# A nanobody against CheW

Our target is the chemotaxis protein CheW from Rhodoblastus sp.

Target sequence: MSFEPSRMSSEAPRAAANALDGYFSIKVADDVFGLPVTRVQTIFRIGPVTRAPGGPRDIVGLVNLRGKIVTAVSLRRRLGLKAEGDGPGSLAIGIEHAGEAFALLVDEIGDVLSLAPDTTVAPPPHIARGRAKFAAAYHRVAGTLMPLLNIDAVFDFTEDR

Starting nanobody, numbered sequentially along its chain: QVKLEESGGGSVQTGGSLRLTCAASGRNFRPLIMGWFRQAPGKEREFVSGINWSDGSTGYADSVKGRFTISRDNAKNTVDLQMNSLKPEDTAIYYCAALGGVRGSDVIEIQLYWGQGTQVTVSS

A model of the two together, with the target as the first chain:
């Protein structure tokens, strides 16, 4: 028996999660990002990838998520890193952006962290090579620096060729 | 199936205390965040308190800070809300909520689950 969904709206889950300031820690190579739990719909391993020739390089292709075809985007490639871990069995996060569902490929997904607003810090001065646009903010976590992933920038391919 | 069941509601005088408990059932359920919301007659459902399942961090609505304490028992998949110094404006149906997923072989669906609610009534 499921919870009664007739009175639930798409806004109620987001409001509840925002009040708790929860973020998944996600890892790509040596980088760790915070990703709001409210933006995560699923966590899964991808199956066969259907290539889409002629598309942006950072789009790996199309994958099946429970009967729905979604675009797979490599966070490694978006960050300008060596292309790895983008075949069948790779870890992906289901995220909606602009009314479309995407599979964001990452290396690892860790625990949910609570990031208080007063742990926000200034951007580090040595951000290299256009990566600054993929961080929405920075937090100090257990003595290390954690960028929050700029999800809108990750899925904005209007300037990529 | 994931079910959330609240207990501990009832009637109490102004200044009194109540302890609410929420139990999450579902062998493969993995909570990420659990907490409490409340809804008074004619008002919208509002956040009361929440707890991050992994690190134990807590959050509270301003209206209950210093009076309410949330805690968890990871082994039992339960959360408690200790409500002290209760006021008539705390009168509401209190709902347990859990953000989490059922662990499957290939896919984890992250969903928000709600309990049925428990009535808390604070009389003057």
């Amino acid at each position: 028996m499921s919870f009664e969904p007739s009175r639930m709206s798409s806004e109620a889950p987001r409001a509840a999660a925002n009040a708790l300031d929860g973020y998944f820690s996600i890892k790509v190579a040596d980088d760790v990002f915070g990703l709001p739990v409210t933006r995560v719909q699923t966590i899964f391993r991808i199956g066969p990838v259907t290539r889409a020739p002629g598309g942006p390089r950072d789009i790996v292709g199309l994958v099946n998520l429970r009967g729905k075809i979604v675009t797979a985007v490599s966070l490694r490639r978006r960050l300008g890193l060596k292309a790895e871990g983008d075949g069948p069995g790779s870890l992906a996060i289901g995220i909606e952006h602009a009314g479309e569902a995407f599979a964001l490929l990452v290396d690892e997904i860790g625990d949910v962290l609570s990031l208080a607003p007063d742990t926000t810090v200034a951007p580090p001065p040595h951000i290299a090579r256009g990566r600054a646009k993929f961080a929405a903010a920075y937090h100090r976590v257990a003595g290390t620096l954690m960028p929050l992933l700029n999800i809108d920038a990750v899925f904005d391919f209007t300037e990529d060729r | 199936q994931v079910k959330l069941e609240e207990s501990g509601g009832g009637s109490v005088q102004t200044g009194g205390s109540l302890r609410l408990t929420c139990a999450a059932s579902g062998r493969n359920f993995r909570p990420l965040i659990m907490g409490w919301f409340r809804q008074a007659p004619g008002k919208e459902r509002e956040f009361v308190s929440g707890i991050n399942w992994s690190d134990g961090s807590t959050g509270y609505a301003d209206s209950v800070k210093g009076r309410f304490t949330i805690s968890r028992d990871n082994a039992k998949n339960t959360v408690d809300l200790q409500m002290n110094s209760l006021k008539p404006e705390d009168t509401a149906i209190y709902y347990c909520a859990a953000l989490g997923g059922v662990r499957g072989s290939d896919v984890i669906e992250i969903q928000l689950y709600w309990g049925q609610g428990t009535q808390v009534t604070v009389s003057s």

The structures and binding effects here are all computed predictions, so please don't take them as laboratory measurements.

## CDR3 and CDR2 at the target's strands and loops

We begin with E109A in the binder's CDR3, where Glu109 forms a salt bridge with Arg66 in a target loop. The predicted verdict on this variant is detrimental. The model cannot place it reliably, but alanine has no charge to offer Arg66, which is the likely cost. The starting design remains the current lead.

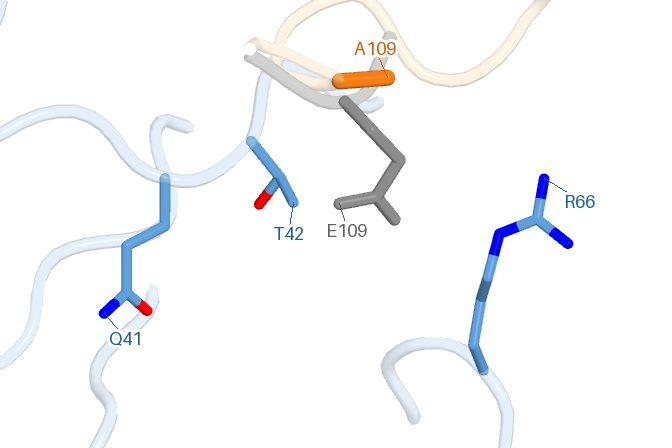
E109A laid onto the earlier pose near target Gln41, Thr42 and Arg66, with the old side chain gray, the new one orange and target residues blue. Here and below, any dashes link polar atoms that lie close in one sampled model; some don't hold up in repeat predictions, and the text doesn't count them.

The next design combines N52S and V107T. Asn52, in CDR2, rests against target Val112 and hydrogen-bonds to its backbone and to Ser114; Val107, in CDR3, grazes target Ile43 and Phe44. Predicted binding under this pair is impaired, and no dependable pose emerges. Serine may be too short, or threonine too polar, but we cannot separate them. Neither is kept.

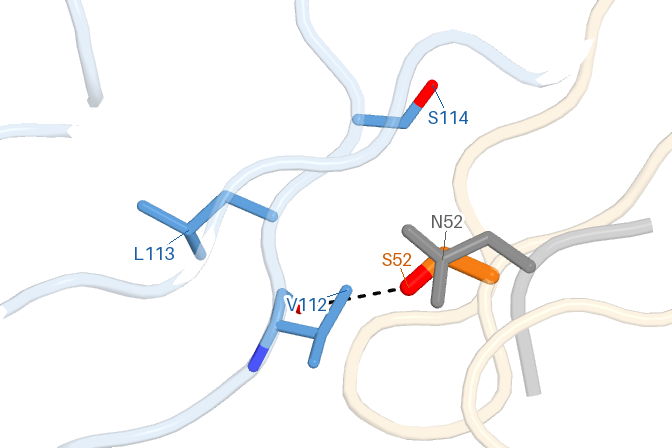
N52S beside target Val112, Leu113 and Ser114.

Now take V107I alone, at that same light contact with Ile43 and Phe44. Provided this replacement is present, the binder's hold is expected to tighten. Isoleucine settles against target Thr42, Phe44 and Arg66, so its extra carbon probably fills space that valine leaves open. This design becomes the current lead.

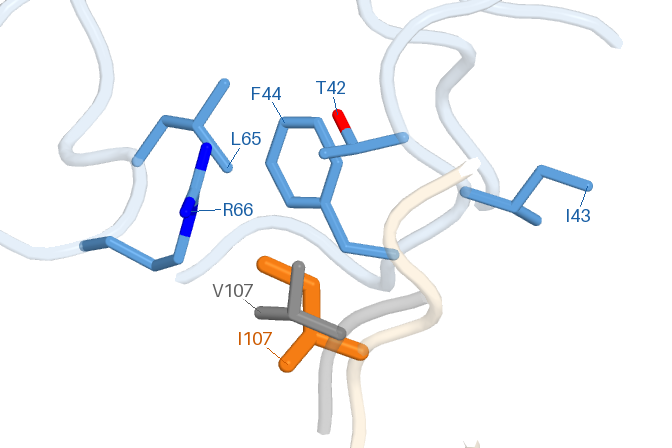
V107I among target Thr42, Ile43, Phe44, Leu65 and Arg66.

In the current lead, Glu109 lies against target Thr42 and Arg66 and still makes its salt bridge. When E109D is introduced, the modelled complex is weaker, with an uncertain pose, so we keep glutamate. Aspartate has the same charge on a shorter arm, which suggests that reach matters too.

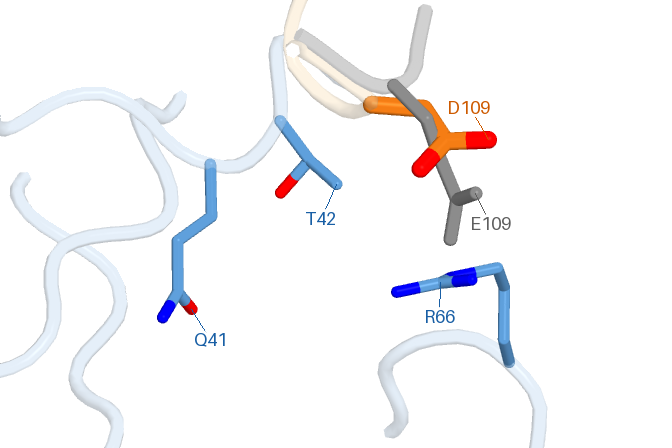
E109D overlaid on the earlier pose, near target Gln41, Thr42 and Arg66.

## Around the interface, from CDR1 to CDR3

Let's turn to I33L in CDR1, where Ile33 sits against two hydrophobic target residues, Leu20 and Val112. The computed verdict is strongly detrimental, and Ile33 stays. With no trustworthy pose, we have no contacts to explain it. Leucine has the same size but branches farther from the backbone, a shape that may fit poorly in this particular design.

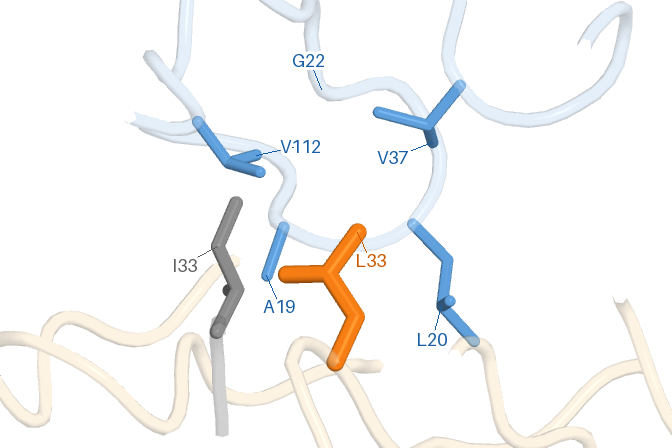
I33L near target Ala19, Leu20, Gly22, Val37 and Val112.

In CDR2, Ser54 just brushes target Asp111 and Val112, and we try S54A. Binding under this replacement is predicted to be impaired, so it is set aside. The pose is unresolved, but a small polar group may suit the edge of an acidic residue, and alanine removes that hydroxyl.

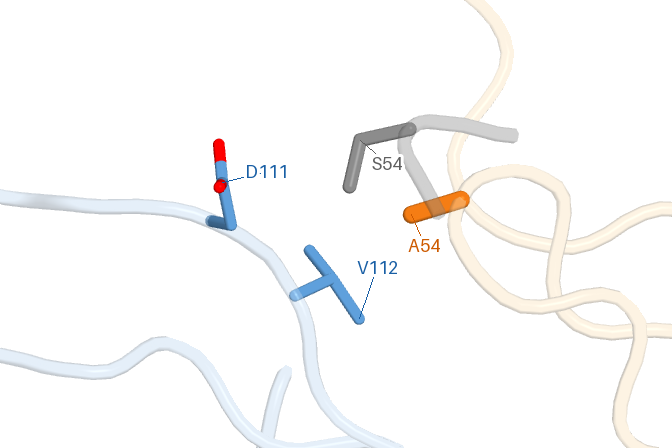
S54A next to target Asp111 and Val112.

L112I changes the binder's own Leu112, a CDR3 residue with no consistent target contact. With it present, the hold is expected to loosen, and leucine stays. The model finds no convincing placement, and the contacts offer no explanation. An effect on the shape of CDR3 is one possibility.

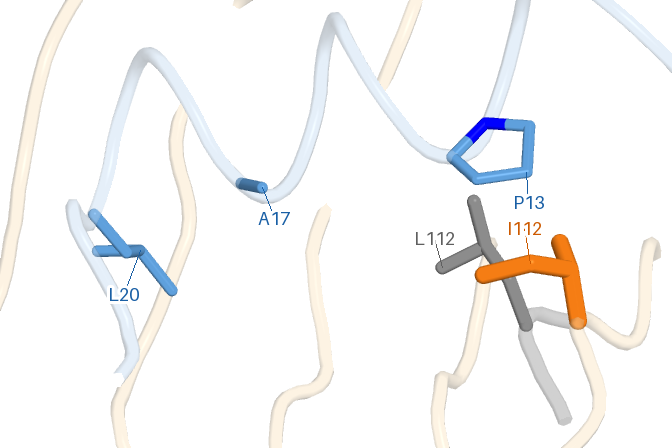
Binder L112I, with target Pro13, Ala17 and Leu20.

Back at Glu109, with its Thr42 contact and its salt bridge to Arg66, we try E109P. When it is introduced, the predicted complex is much weaker and has no settled pose. Proline removes the charge and also constrains the backbone, right between binder residues 108 and 110, which pair with a target strand. That could explain why it costs more than alanine or aspartate. Glutamate stays.

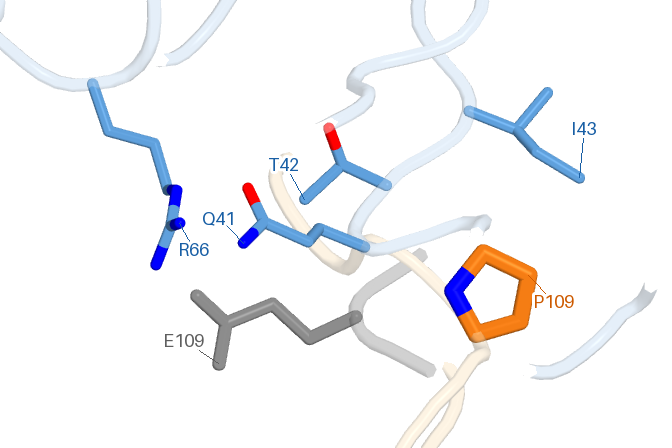
E109P superimposed on the earlier pose, near target Gln41, Thr42, Ile43 and Arg66.

S54L revisits the serine that skims target Asp111 and Val112. The predicted verdict is strongly detrimental, with no reliable structure to inspect. Like alanine, leucine lacks the hydroxyl, and it adds greasy bulk beside a charged residue. I infer that this spot prefers something small and polar, and we retain serine.

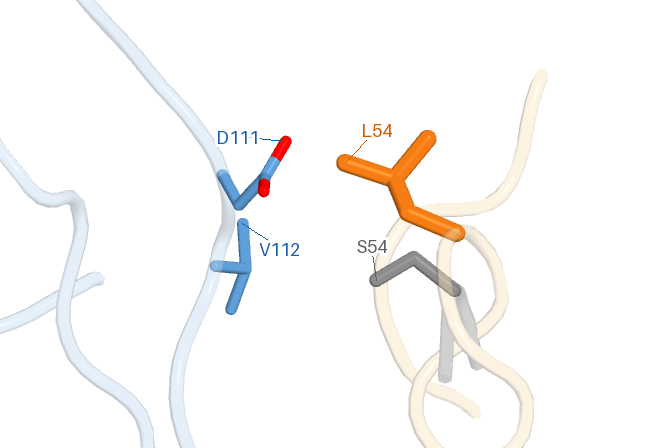
S54L beside target Asp111 and Val112.

## The Leu20, Val37 and Ser114 region

Now consider L99R in CDR3, where Leu99 leans on Val37 and Thr38 in a target helix. Predicted binding under this replacement is greatly improved. Arginine keeps the Val37 contact and hydrogen-bonds to the backbone of target Leu20. Elsewhere, binder Ile33 now meets target Asp21, and binder Ser57 hydrogen-bonds to target Ser114. Arginine probably does two jobs, covering valine with its hydrocarbon stem and securing the Leu20 loop with its polar tip. This is now the current lead.

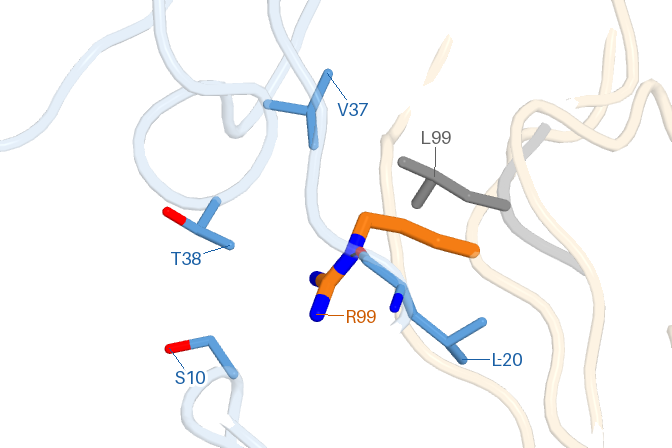
L99R with target Ser10, Leu20, Val37 and Thr38.

Next is N52H, at the asparagine that hydrogen-bonds to target Ser114 and the Val112 backbone. With histidine present, the modelled hold stays about the same. Histidine bonds to the backbone of target Asp21 instead and lies against Ser114, while binder Ser57 loses its bond to Ser114. The gains and losses seem to cancel, and the current lead keeps asparagine.

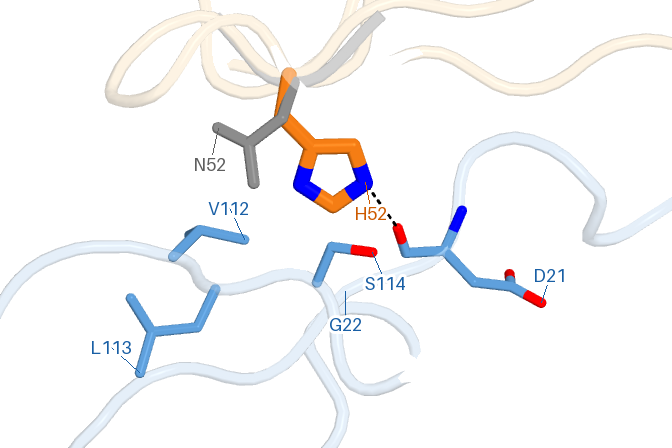
N52H near target Asp21, Gly22, Val112, Leu113 and Ser114.

Arg99 spans target Val37 and the Leu20 backbone. When R99F is introduced, the computed complex is far weaker and cannot be placed with confidence. A rigid aromatic ring cannot supply that hydrogen bond and may also crowd the site. Hydrophobic bulk alone seems insufficient, so arginine stays.

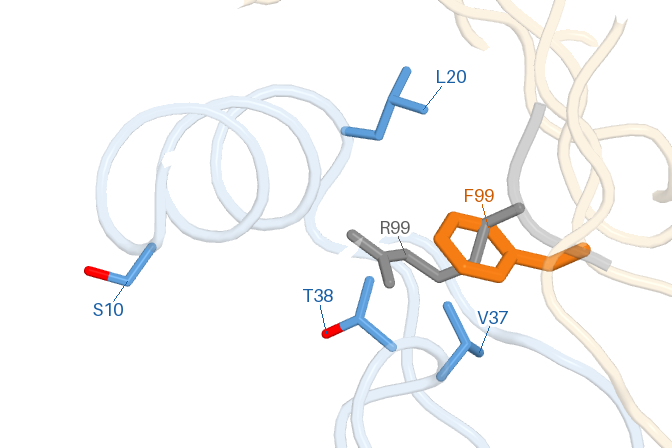
R99F with target Ser10, Leu20, Val37 and Thr38.

## The Gln41 to Arg45 strand and its surroundings

D106E lengthens a CDR3 aspartate that makes only glancing contact with target Ile43, Phe44 and Arg45. The predicted verdict is inconsequential. Glutamate touches the same residues just as lightly, so the added length apparently finds nothing to grip. The current lead is unchanged.

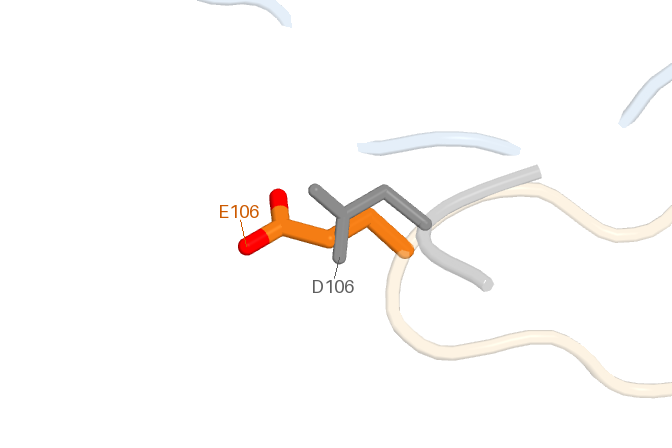
D106E, with no target residue close enough to be drawn.

Binder Ile108 pairs with target Ile43 through a backbone-to-backbone hydrogen bond, and here we try I108S. Predicted binding is severely impaired, and isoleucine stays. That hydrogen bond survives, while the binder's framework residue Phe37 loses contact with target Ala16. These contacts hardly explain so large a drop. Perhaps the branched, hydrophobic side chain helps hold CDR3 in shape for strand pairing.

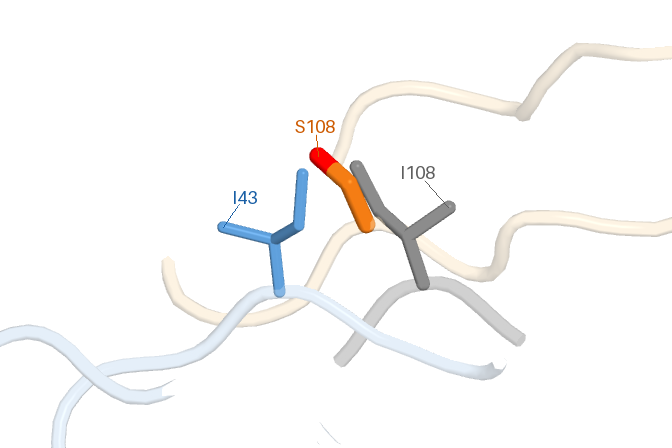
I108S opposite target Ile43.

We return to I33L, with Ile33 now touching target Leu20, Asp21 and Val112. Provided leucine is present, the hold is predicted to tighten, and this design becomes the current lead. Leucine meets the same residues, the pose shifts, and binder Phe37 parts from target Ala16. Notice that this very replacement fared far worse earlier, and the only sequence difference is Arg99. The contacts don't show why, but arginine may position the Leu20 loop so that leucine's shape fits.

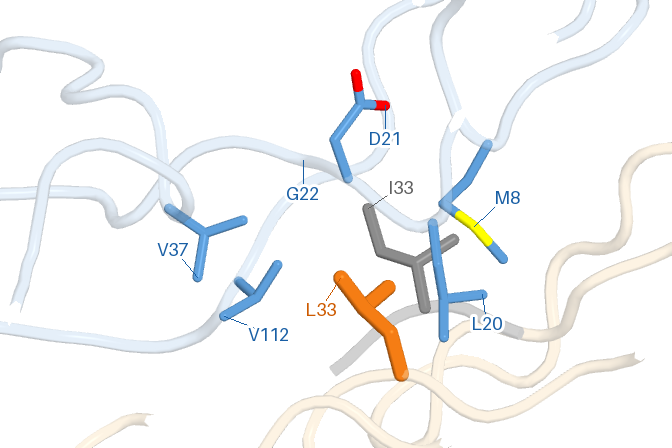
I33L among target Met8, Leu20, Asp21, Gly22, Val37 and Val112.

I110V trims a CDR3 residue that nestles against target Phe24, Val40 and Ile43 and pairs its backbone with Gln41. When it is introduced, the modelled complex is weaker. Valine keeps Val40 and the backbone bond but no longer reaches Phe24 or Ile43. The pose shifts and binder Arg99 picks up target Thr38, apparently too little to offset an underfilled hydrophobic patch. We keep isoleucine.

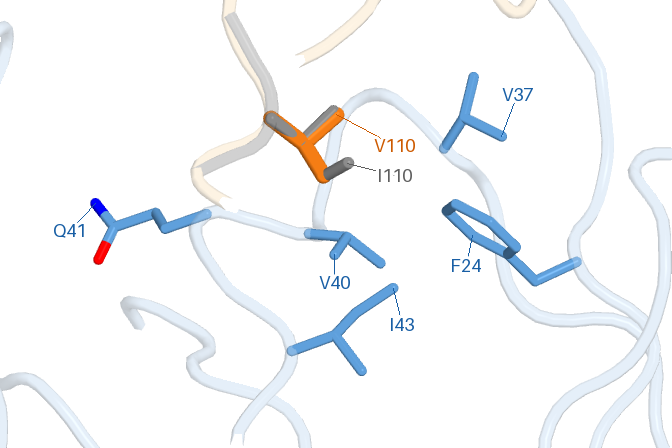
I110V near target Phe24, Val37, Val40, Gln41 and Ile43.

Now we combine G104D and Q111K, at two CDR3 positions where neither glycine nor glutamine has a lasting target contact. The predicted verdict on the pair is beneficial, and both are carried forward. Asp104 lies against target Arg66, with a salt bridge and a backbone hydrogen bond, while Lys111 remains unengaged. The pose shifts, and binder Glu109 no longer rests against Arg66. The new charge pairing is a plausible reason for the gain, but neither replacement is tested alone, so neither can claim the credit.

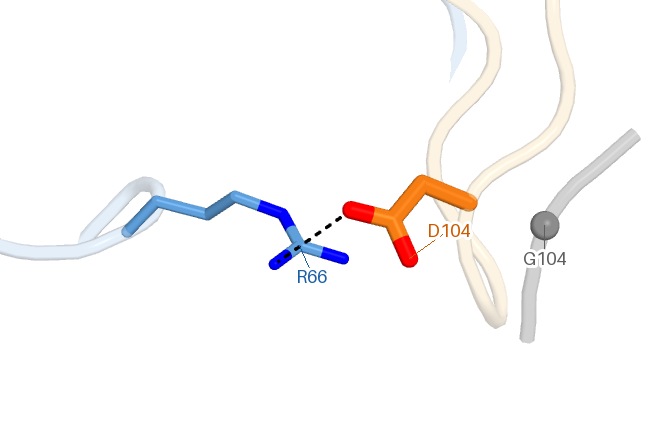
G104D beside target Arg66.

## What this target wants

That design is the best overall. It carries I33L, L99R, G104D, V107I and Q111K, its interface is modelled with confidence, and it is predicted to bind far better than the starting nanobody.

Final sequence: QVKLEESGGGSVQTGGSLRLTCAASGRNFRPLLMGWFRQAPGKEREFVSGINWSDGSTGYADSVKGRFTISRDNAKNTVDLQMNSLKPEDTAIYYCAARGGVRDSDIIEIKLYWGQGTQVTVSS

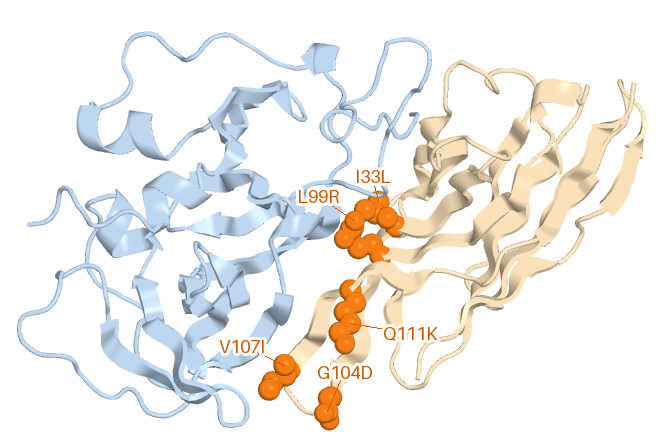
The whole final complex, with the target pale blue, the binder pale orange and the side chains that differ from the start as orange spheres.

So what do the predictions favor? First, they favor a CDR3 that pairs its backbone with target Gln41 and Ile43, with isoleucine at binder positions 107, 108 and 110. Ile107 covers target Thr42, Phe44, Leu65 and Arg66, and Ile110 meets Val40. Avoid shrinking position 110 or putting serine at 108, since backbone pairing alone seems insufficient.

Second, they favor an acidic partner for target Arg66. Glu109 fills that role early on, and alanine, aspartate and especially proline are disfavored there. In the final design the partner is Asp104, tested only alongside Lys111.

Third, they favor arginine at binder position 99, long enough to touch target Val37 while hydrogen-bonding to the Leu20 backbone. Avoid phenylalanine there. Nearby, hydrophobic CDR1 residues cover target Phe24, Leu20 and Val112, with leucine preferred at position 33 only once Arg99 is in place.

Finally, the predictions favor polar CDR2 residues along target Asp111 to Ser114: asparagine or histidine at position 52, and a small serine at 54, where alanine and particularly leucine are best avoided.